# Substitutions in a minibinder against a Xenorhabdus PTS subunit IIA

The starting design was a 74-residue minibinder that laid its first and fourth helices against a largely helical face of its target, the PTS lactose/cellobiose transporter subunit IIA from Xenorhabdus. All structures here were modelled, and each effect on binding was computed rather than measured.

Target sequence: MNRESNILTPVALEIILNAGNAREKSEEAIQYAHKGDFANAHLSLKQARKMMLAAHHAQTEIIQKETQGENFHLDLLFIHAQDTLMTIRSELNLRKELINLYEFIHHMTNTSQ

Starting design: MKLTKEEAKELLKILLKLARKGASDEEIRKTIKYAAKEFPGFADIVKSVSPDMSGFEMFYALAFILFERWFYAD

Folding the sequences together gives this model.
């Protein structure tokens, strides 16, 4: 029951916001790739990864506090934040490979066809 | 009026600021009330949560709803 403030709540929201921003940036990367702008596509992917690293750092802060003896009550919001982090990481990995594939096809079409 | 994805994201940022400062139950309820006046789509969402909820309970429920709106709506 989340009747009182939970120390994990700001961490969960931080993870959600950073991962969501990363997802938005990776969507921009795909749009650049659709236009053939692979330089900006890759730049947007790097920005997305930086935002994912920020979300990961928020997660590791909790691990460090737990190893220092702090006891936490896990709640559904924090568990949901962890699921979101992993899901968006997978999306970014796939979008990276899709952009590489778009770039390869684009290069073949413009040099061989 | 339906709450947009961008509005849901901004409201999540407001909730994060409340959480970071360790806001009281009263401050949370006051902040939610002000936000409902600014964003008509949020007012409808606030009505959908139980009127018997504390500010902390509303905060938690609204965080879930706002996240779903930002991430998964359409």
């Amino acid at each position: 029951m989340n009747r009182e403030s939970n120390i994990l709540t700001p961490v969960a929201l931080e993870i959600i916001l950073n991962a969501g921003n990363a997802r938005e940036k990776s969507e921009e990367a795909i749009q650049y790739a659709h236009k053939g702008d692979f330089a900006n596509a890759h730049l947007s992917l790097k920005q997305a990864r930086k935002m994912m690293l920020a979300a990961h750092h928020a997660q590791t802060e909790i691990i460090q506090k737990e190893t220092q003896g702090e006891n936490f009550h896990l709640d559904l919001l924090f568990i949901h934040a962890q699921d979101t982090l992993m899901t968006i990481r997978s999306e970014l990995n796939l979008r990276k490979e899709l952009i590489n594939l778009y770039e390869f096809i684009h290069h073949m079409t413009n040099t061989s066809q | 009026m339906k709450l947009t994805k961008e509005e849901a994201k901004e409201l999540l940022k407001i909730l994060l600021k409340l959480a970071r400062k360790g806001a009281s139950d009263e401050e949370i309820r006051k902040t939610i009330k002000y936000a409902a006046k600014e964003f008509p789509g949020f007012a409808d969402i606030v009505k959908s949560v139980s009127p018997d909820m504390s500010g902390f309970e509303m905060f938690y429920a609204l965080a879930f709803i706002l996240f779903e709106r930002w991430f998964y709506a359409d």

On binder helix 1, K13, L16 and A19 covered the target's P10, L13 and L17, flanked by salt bridges from K9 to target E24 and from R20 to target E14. Helix 4 presented a row of aromatic side chains. F59 lay on target T9 and L13, Y60 and F64 near target L76 and L77, and F67, W70 and F71 across a patch including target I16, G20 and T84.

Each design was built on, and compared with, the best one so far, called the parent. All substitutions were in the binder.

## L16F and F64L

Together, L16F and F64L were predicted to impair binding. L16 had rested on target P10, L13 and L17, and F64 on target L76, L77 and H80. The new design could not be placed reliably, so neither substitution could be singled out.

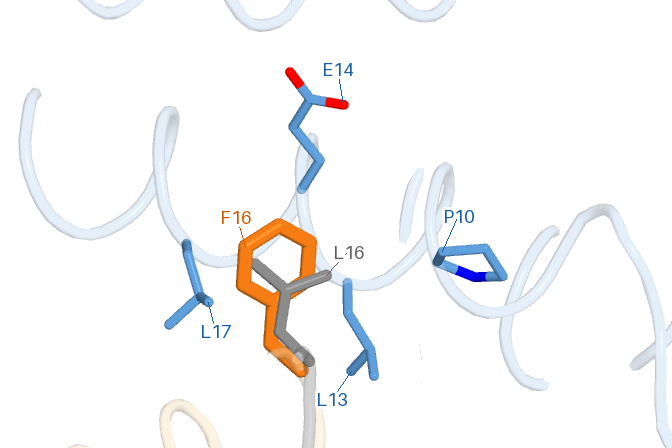
L16F near target P10, L13, E14 and L17, with the old side chain gray, the new one orange and target residues blue. In every panel, a dashed line is a polar contact in that particular model; the text counts only contacts that most of the models share.

## L16F and A19F

Pairing L16F with A19F was also predicted to impair binding. Both original residues had touched target P10, and again no trustworthy pose emerged. The shared L16F was the natural suspect, perhaps too bulky for its site, but it was never tried alone.

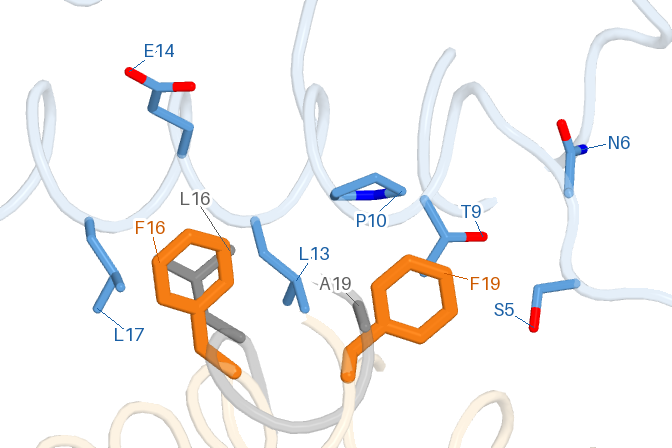
L16F and A19F beside target T9, P10, L13 and L17.

## L12F

L12F was predicted to improve binding greatly. The leucine on helix 1 had only grazed target L13 and L17, whereas the phenylalanine settled against target L13 and I16. The larger ring probably filled hydrophobic space that leucine left open. Binder L16 lost its contact with target L17, and F71 gained packing on target R23. This design became the parent.

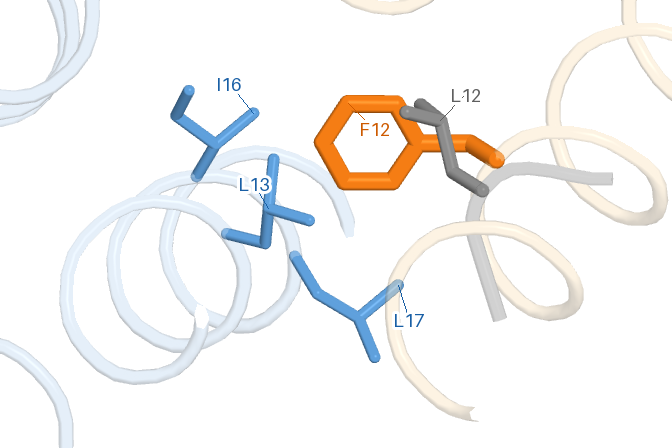
L12F with target L13, I16 and L17.

## F59Y

With F59Y, predicted binding was severely impaired, and the parent stayed. Both rings lay on target T9 and L13, so the contacts did not explain the loss. One possibility is that the added hydroxyl was buried without a hydrogen-bond partner.

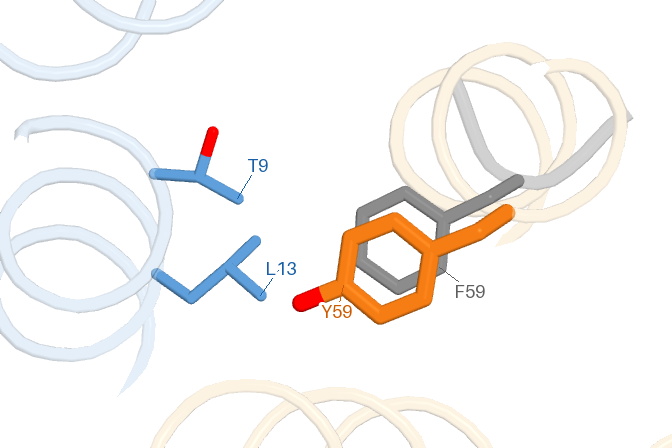
F59Y against target T9 and L13.

## F67S and F71L

F67S with F71L was predicted to improve binding, and both were carried forward. F67 had packed against target I16, H80 and T84, while the serine hydrogen-bonded to H80. L71 kept the contact with target G20 and the backbone hydrogen bond to target R23 but gave up the ring's broader packing. Binder Y72 gained a hydrogen bond to target T84. Two smaller side chains may have let helix 4 seat better, though their contributions could not be separated.

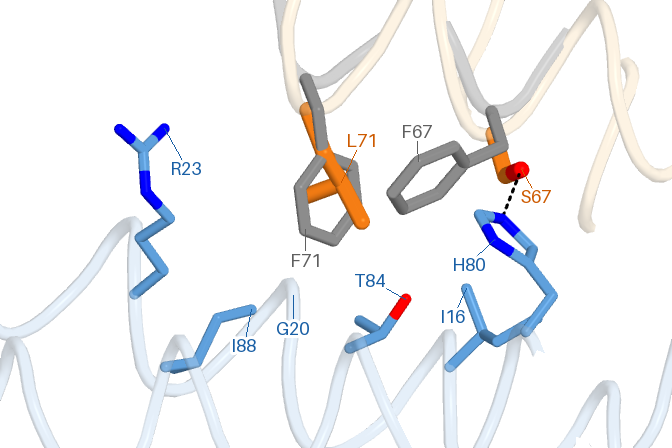
F71L and F67S among target I16, G20, R23, H80, T84 and I88.

## F56M and Y60Q

F56M and Y60Q left predicted binding about the same, and neither was kept. Position 56 moved from target E4 to target M1. Q60 traded the tyrosine's hydrogen bonds to the backbone of target L76 and L77 for bonds to target T9 and D75, while still touching L77. Position 60 apparently did not require a ring.

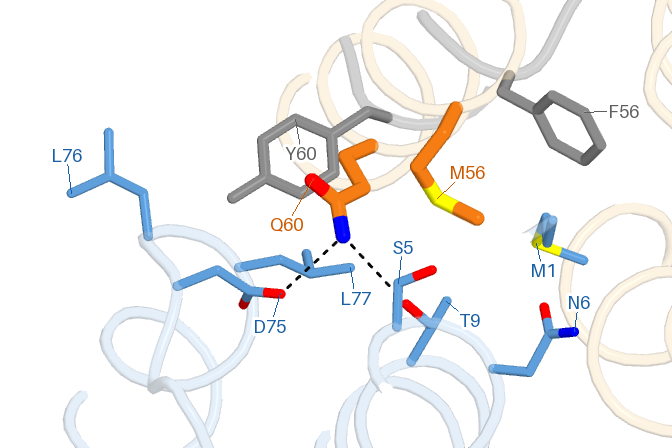
Y60Q and F56M with target M1, T9, D75, L76 and L77.

## F56M and L71G

Combining F56M with L71G was predicted to impair binding sharply. M56 lay on target R3 and S5. G71 retained the backbone bond to target R23 but lost the packing on target G20, and binder Y60 lost its bonds to the target backbone. Since F56M had just been tolerated in another pairing, suspicion fell on glycine, which offers no side chain and tends to destabilize helices. The parent stood.

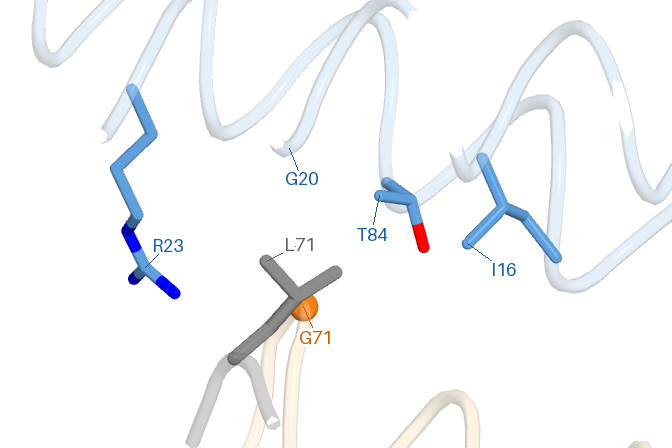
L71G near target I16, G20, R23 and T84.

## A19E and A63L

A large impairment of binding was predicted for A19E with A63L, and both were dropped. The alanines had touched target P10 and L77, respectively, but both replacements met target L13 instead. Binder F59 lost its hold on target T9 and L13, suggesting that the leucine, one helical turn away, had crowded it out.

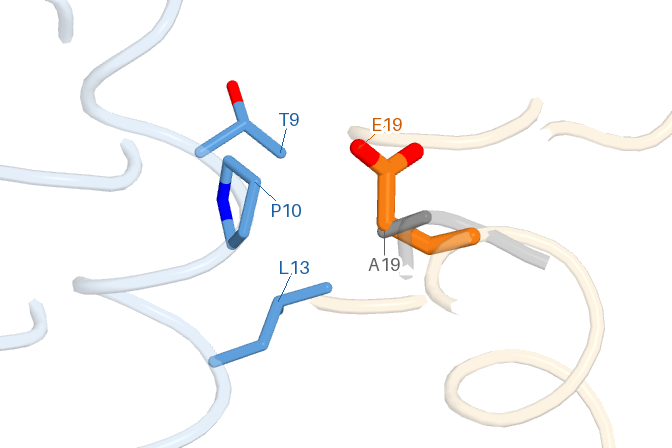
A19E beside target T9, P10 and L13.

## K9V and L71Y

K9V and L71Y together were predicted to impair binding badly, and the model gave no dependable pose. Valine could not reproduce the lysine's hydrogen bond to target N21 or its salt bridge to target E24, and tyrosine brought a large polar ring where leucine had met target G20. Either could have been responsible.

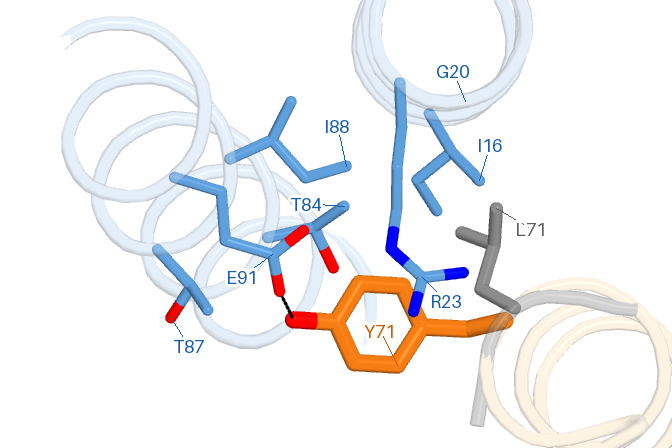
L71Y with target G20, R23, T84, I88 and their neighbours.

## Y60K and Y72F

The design carrying Y60K and Y72F was predicted to improve binding and became the parent. K60 gave up the bonds to the target backbone but formed a salt bridge with target D75 and still lay against target L77. F72 exchanged a hydrogen bond to target T84 for packing on T84 and I88, and binder E68 came against target H80. Both substitutions looked chemically suitable, with a positive charge beside an acid and a nonpolar ring beside an isoleucine, but neither was isolated.

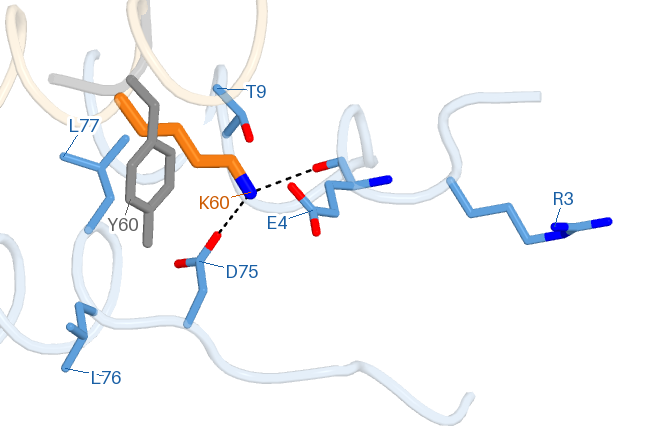
Y60K near target D75, L76 and L77.

## S54A and L71K

S54A with L71K was predicted to impair binding. Loop position 54 made no consistent target contact as either residue. K71 made a backbone bond to target R23 but did not pack on target G20, and binder F72 came away from target T84 and I88. A positive charge near R23 may have been unwelcome.

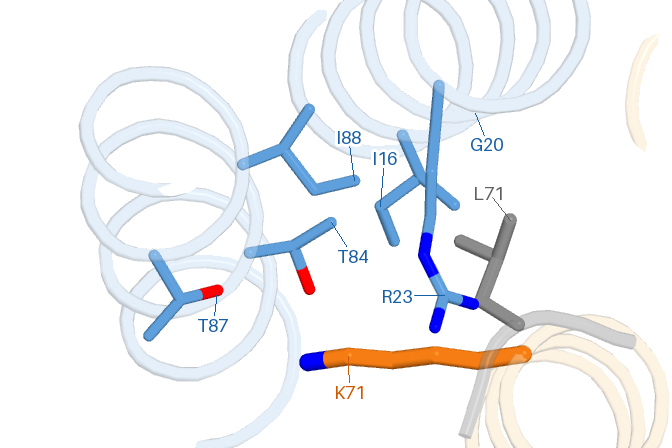
L71K among target G20, R23, T84 and I88.

## K13Y and A63W

For K13Y with A63W, the prediction was heavily impaired binding. Y13 touched target L17 just as lysine had. W63 reached beyond target L77 to L76 and H80, but the K60 salt bridge to target D75 disappeared, as did the packing of E68 on target H80 and F72 on target I88. As with A63L, a larger residue here seemed to displace its neighbours.

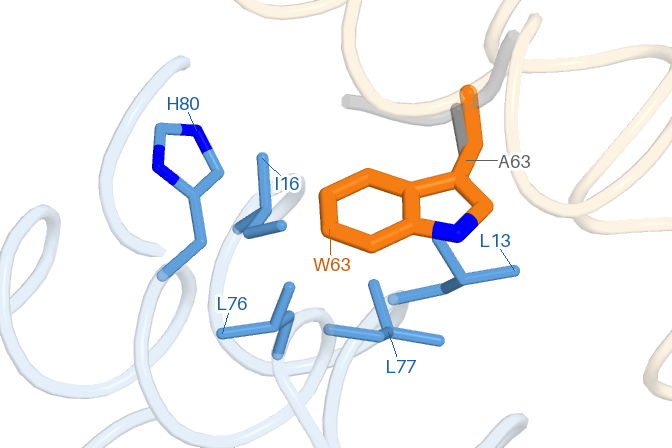
A63W with target L13, I16, L76, L77 and H80.

## K9M and E68R

K9M and E68R were predicted to impair binding. M9 only brushed target E24, losing that salt bridge and the hydrogen bond to target N21, while R68 lay on target H80 as glutamate had. A new salt bridge from binder K5 to target E27 evidently did not compensate. Both designs lacking K9 had now fared worse, suggesting that its polar contacts mattered.

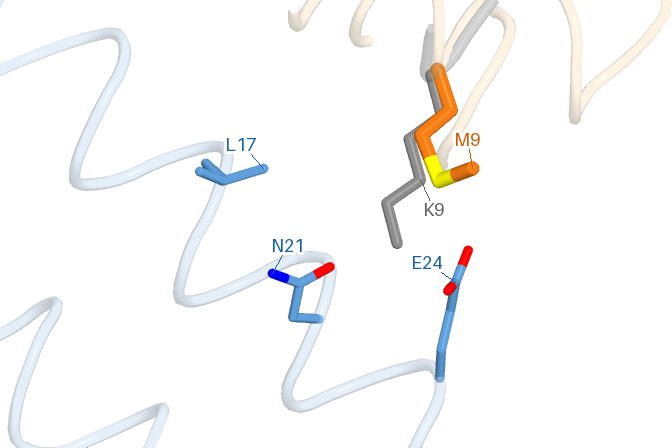
K9M beside target L17, N21 and E24.

## E68P and L71F

E68P with L71F was predicted to impair binding substantially. The restored F71 spread over target I16, G20, T84 and I88, but binder F72 lost those last two partners and W70 lost target I16. P68 no longer touched target H80. Proline may have distorted helix 4, and the rings at 71 and 72 may have competed for one surface.

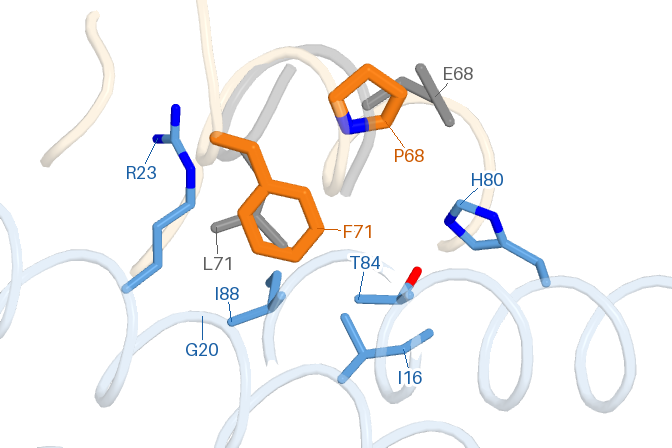
L71F and E68P with target I16, G20, H80, T84 and I88.

## L15R

L15R made no appreciable difference to predicted binding and was not retained. Both side chains scarcely reached target L13, which probably explains why this helix 1 position tolerated a charge.

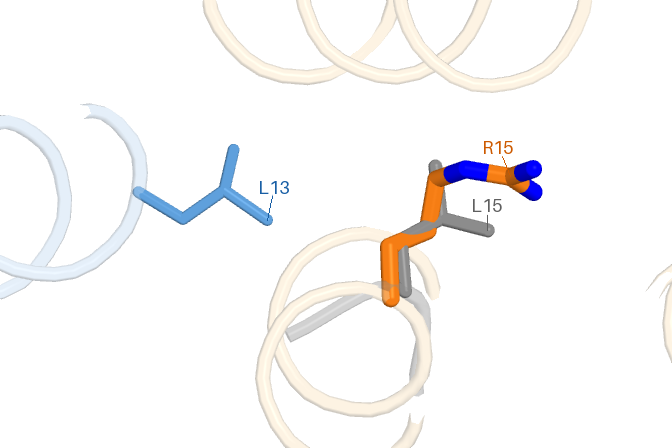
L15R near target L13.

## A19E and L71V

Predicted binding was essentially unchanged by A19E with L71V, so the parent remained. E19 touched target T9 and L13 as well as P10. V71 preserved the packing on target G20 and made the backbone bond to target R23, suggesting that a smaller aliphatic residue sufficed. The tolerance of A19E here pointed further toward A63L as the cause of the earlier loss.

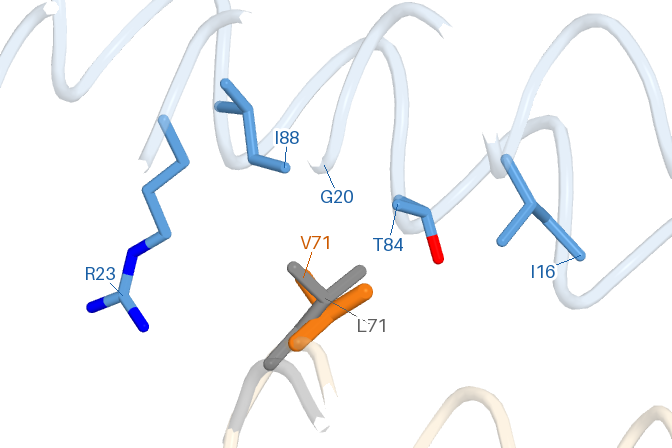
L71V among target I16, G20, R23, T84 and I88.

## E68M

E68M was predicted to leave binding much as it was, and was set aside. Methionine lay against target H80 just as glutamate had, so that contact seemed not to depend on charge.

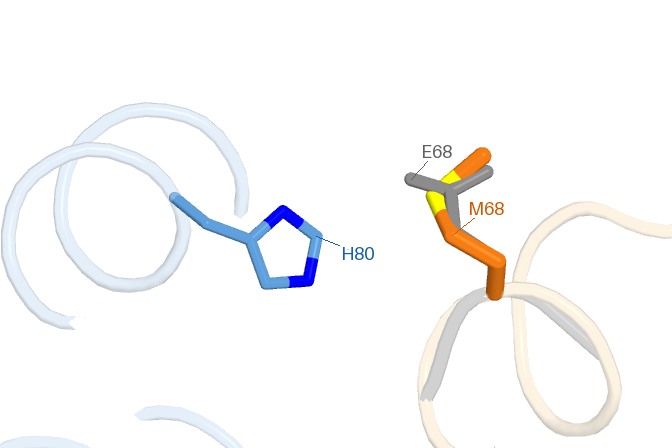
E68M against target H80.

## G55A and F64L

G55A with F64L was predicted to improve binding, and both were kept. Position 55 made no steady target contact before or after, though alanine may have stabilized helix 4. In the parent, F64 touched only target H80, whereas L64 also reached target L76 and L77, perhaps fitting them better. Binder F56 gained target T9, and F72 lost target I88. F64L had earlier fared worse alongside L16F, a reminder that a paired result cannot settle the worth of one substitution.

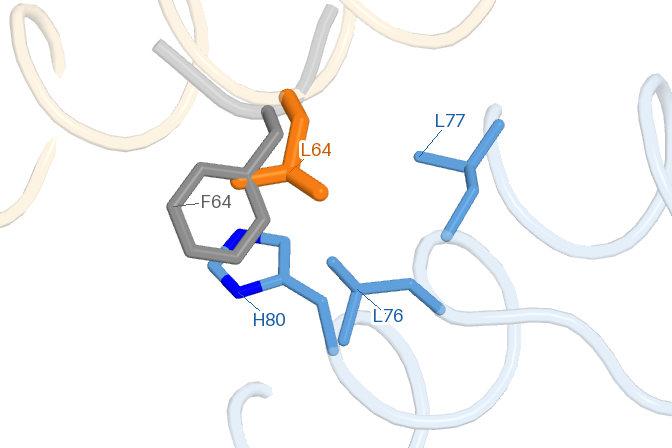
F64L with target L76, L77 and H80.

## The final design

That design was the best overall, carrying L12F, G55A, Y60K, F64L, F67S, F71L and Y72F. Its modelled interface was confident, and it was predicted to bind far better than the start.

Final design: MKLTKEEAKELFKILLKLARKGASDEEIRKTIKYAAKEFPGFADIVKSVSPDMSAFEMFKALALILSERWLFAD

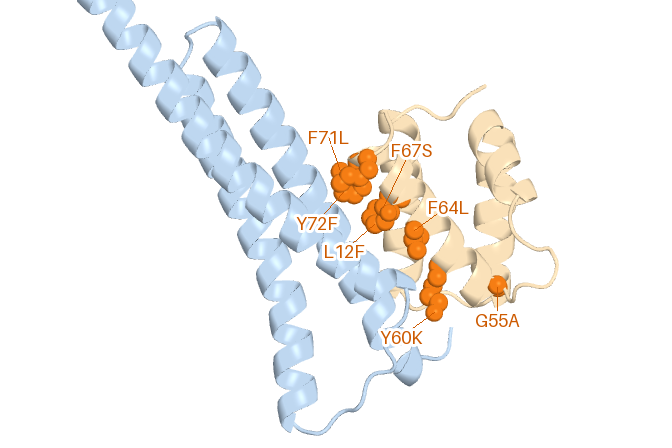
The whole final complex, with the target pale blue, the binder pale orange and side chains that differ from the start as orange spheres.

## What the predictions favor

The predictions favored hydrophobic cover for target L13, I16 and L17, supplied by binder F12, L16, F59 and W70. Phenylalanine at 12 was the only gain traced to a single substitution. Around this core, they favored lysines at 9 and 60 facing target E24 and D75, with R20 pairing with target E14 in both the starting and final designs.

Along helix 4, the preferred designs had alanine at 55 and 63, leucine at 64 against target L76 and L77, serine at 67 bonding to target H80, a modest aliphatic residue at 71 over target G20, and phenylalanine at 72 on target T84.

The clearest thing to avoid was tyrosine at 59. On the weaker evidence of paired substitutions, the predictions also disfavored phenylalanine at 16, bulk at 63, removal of K9, proline at 68, and glycine, lysine or a large ring at 71.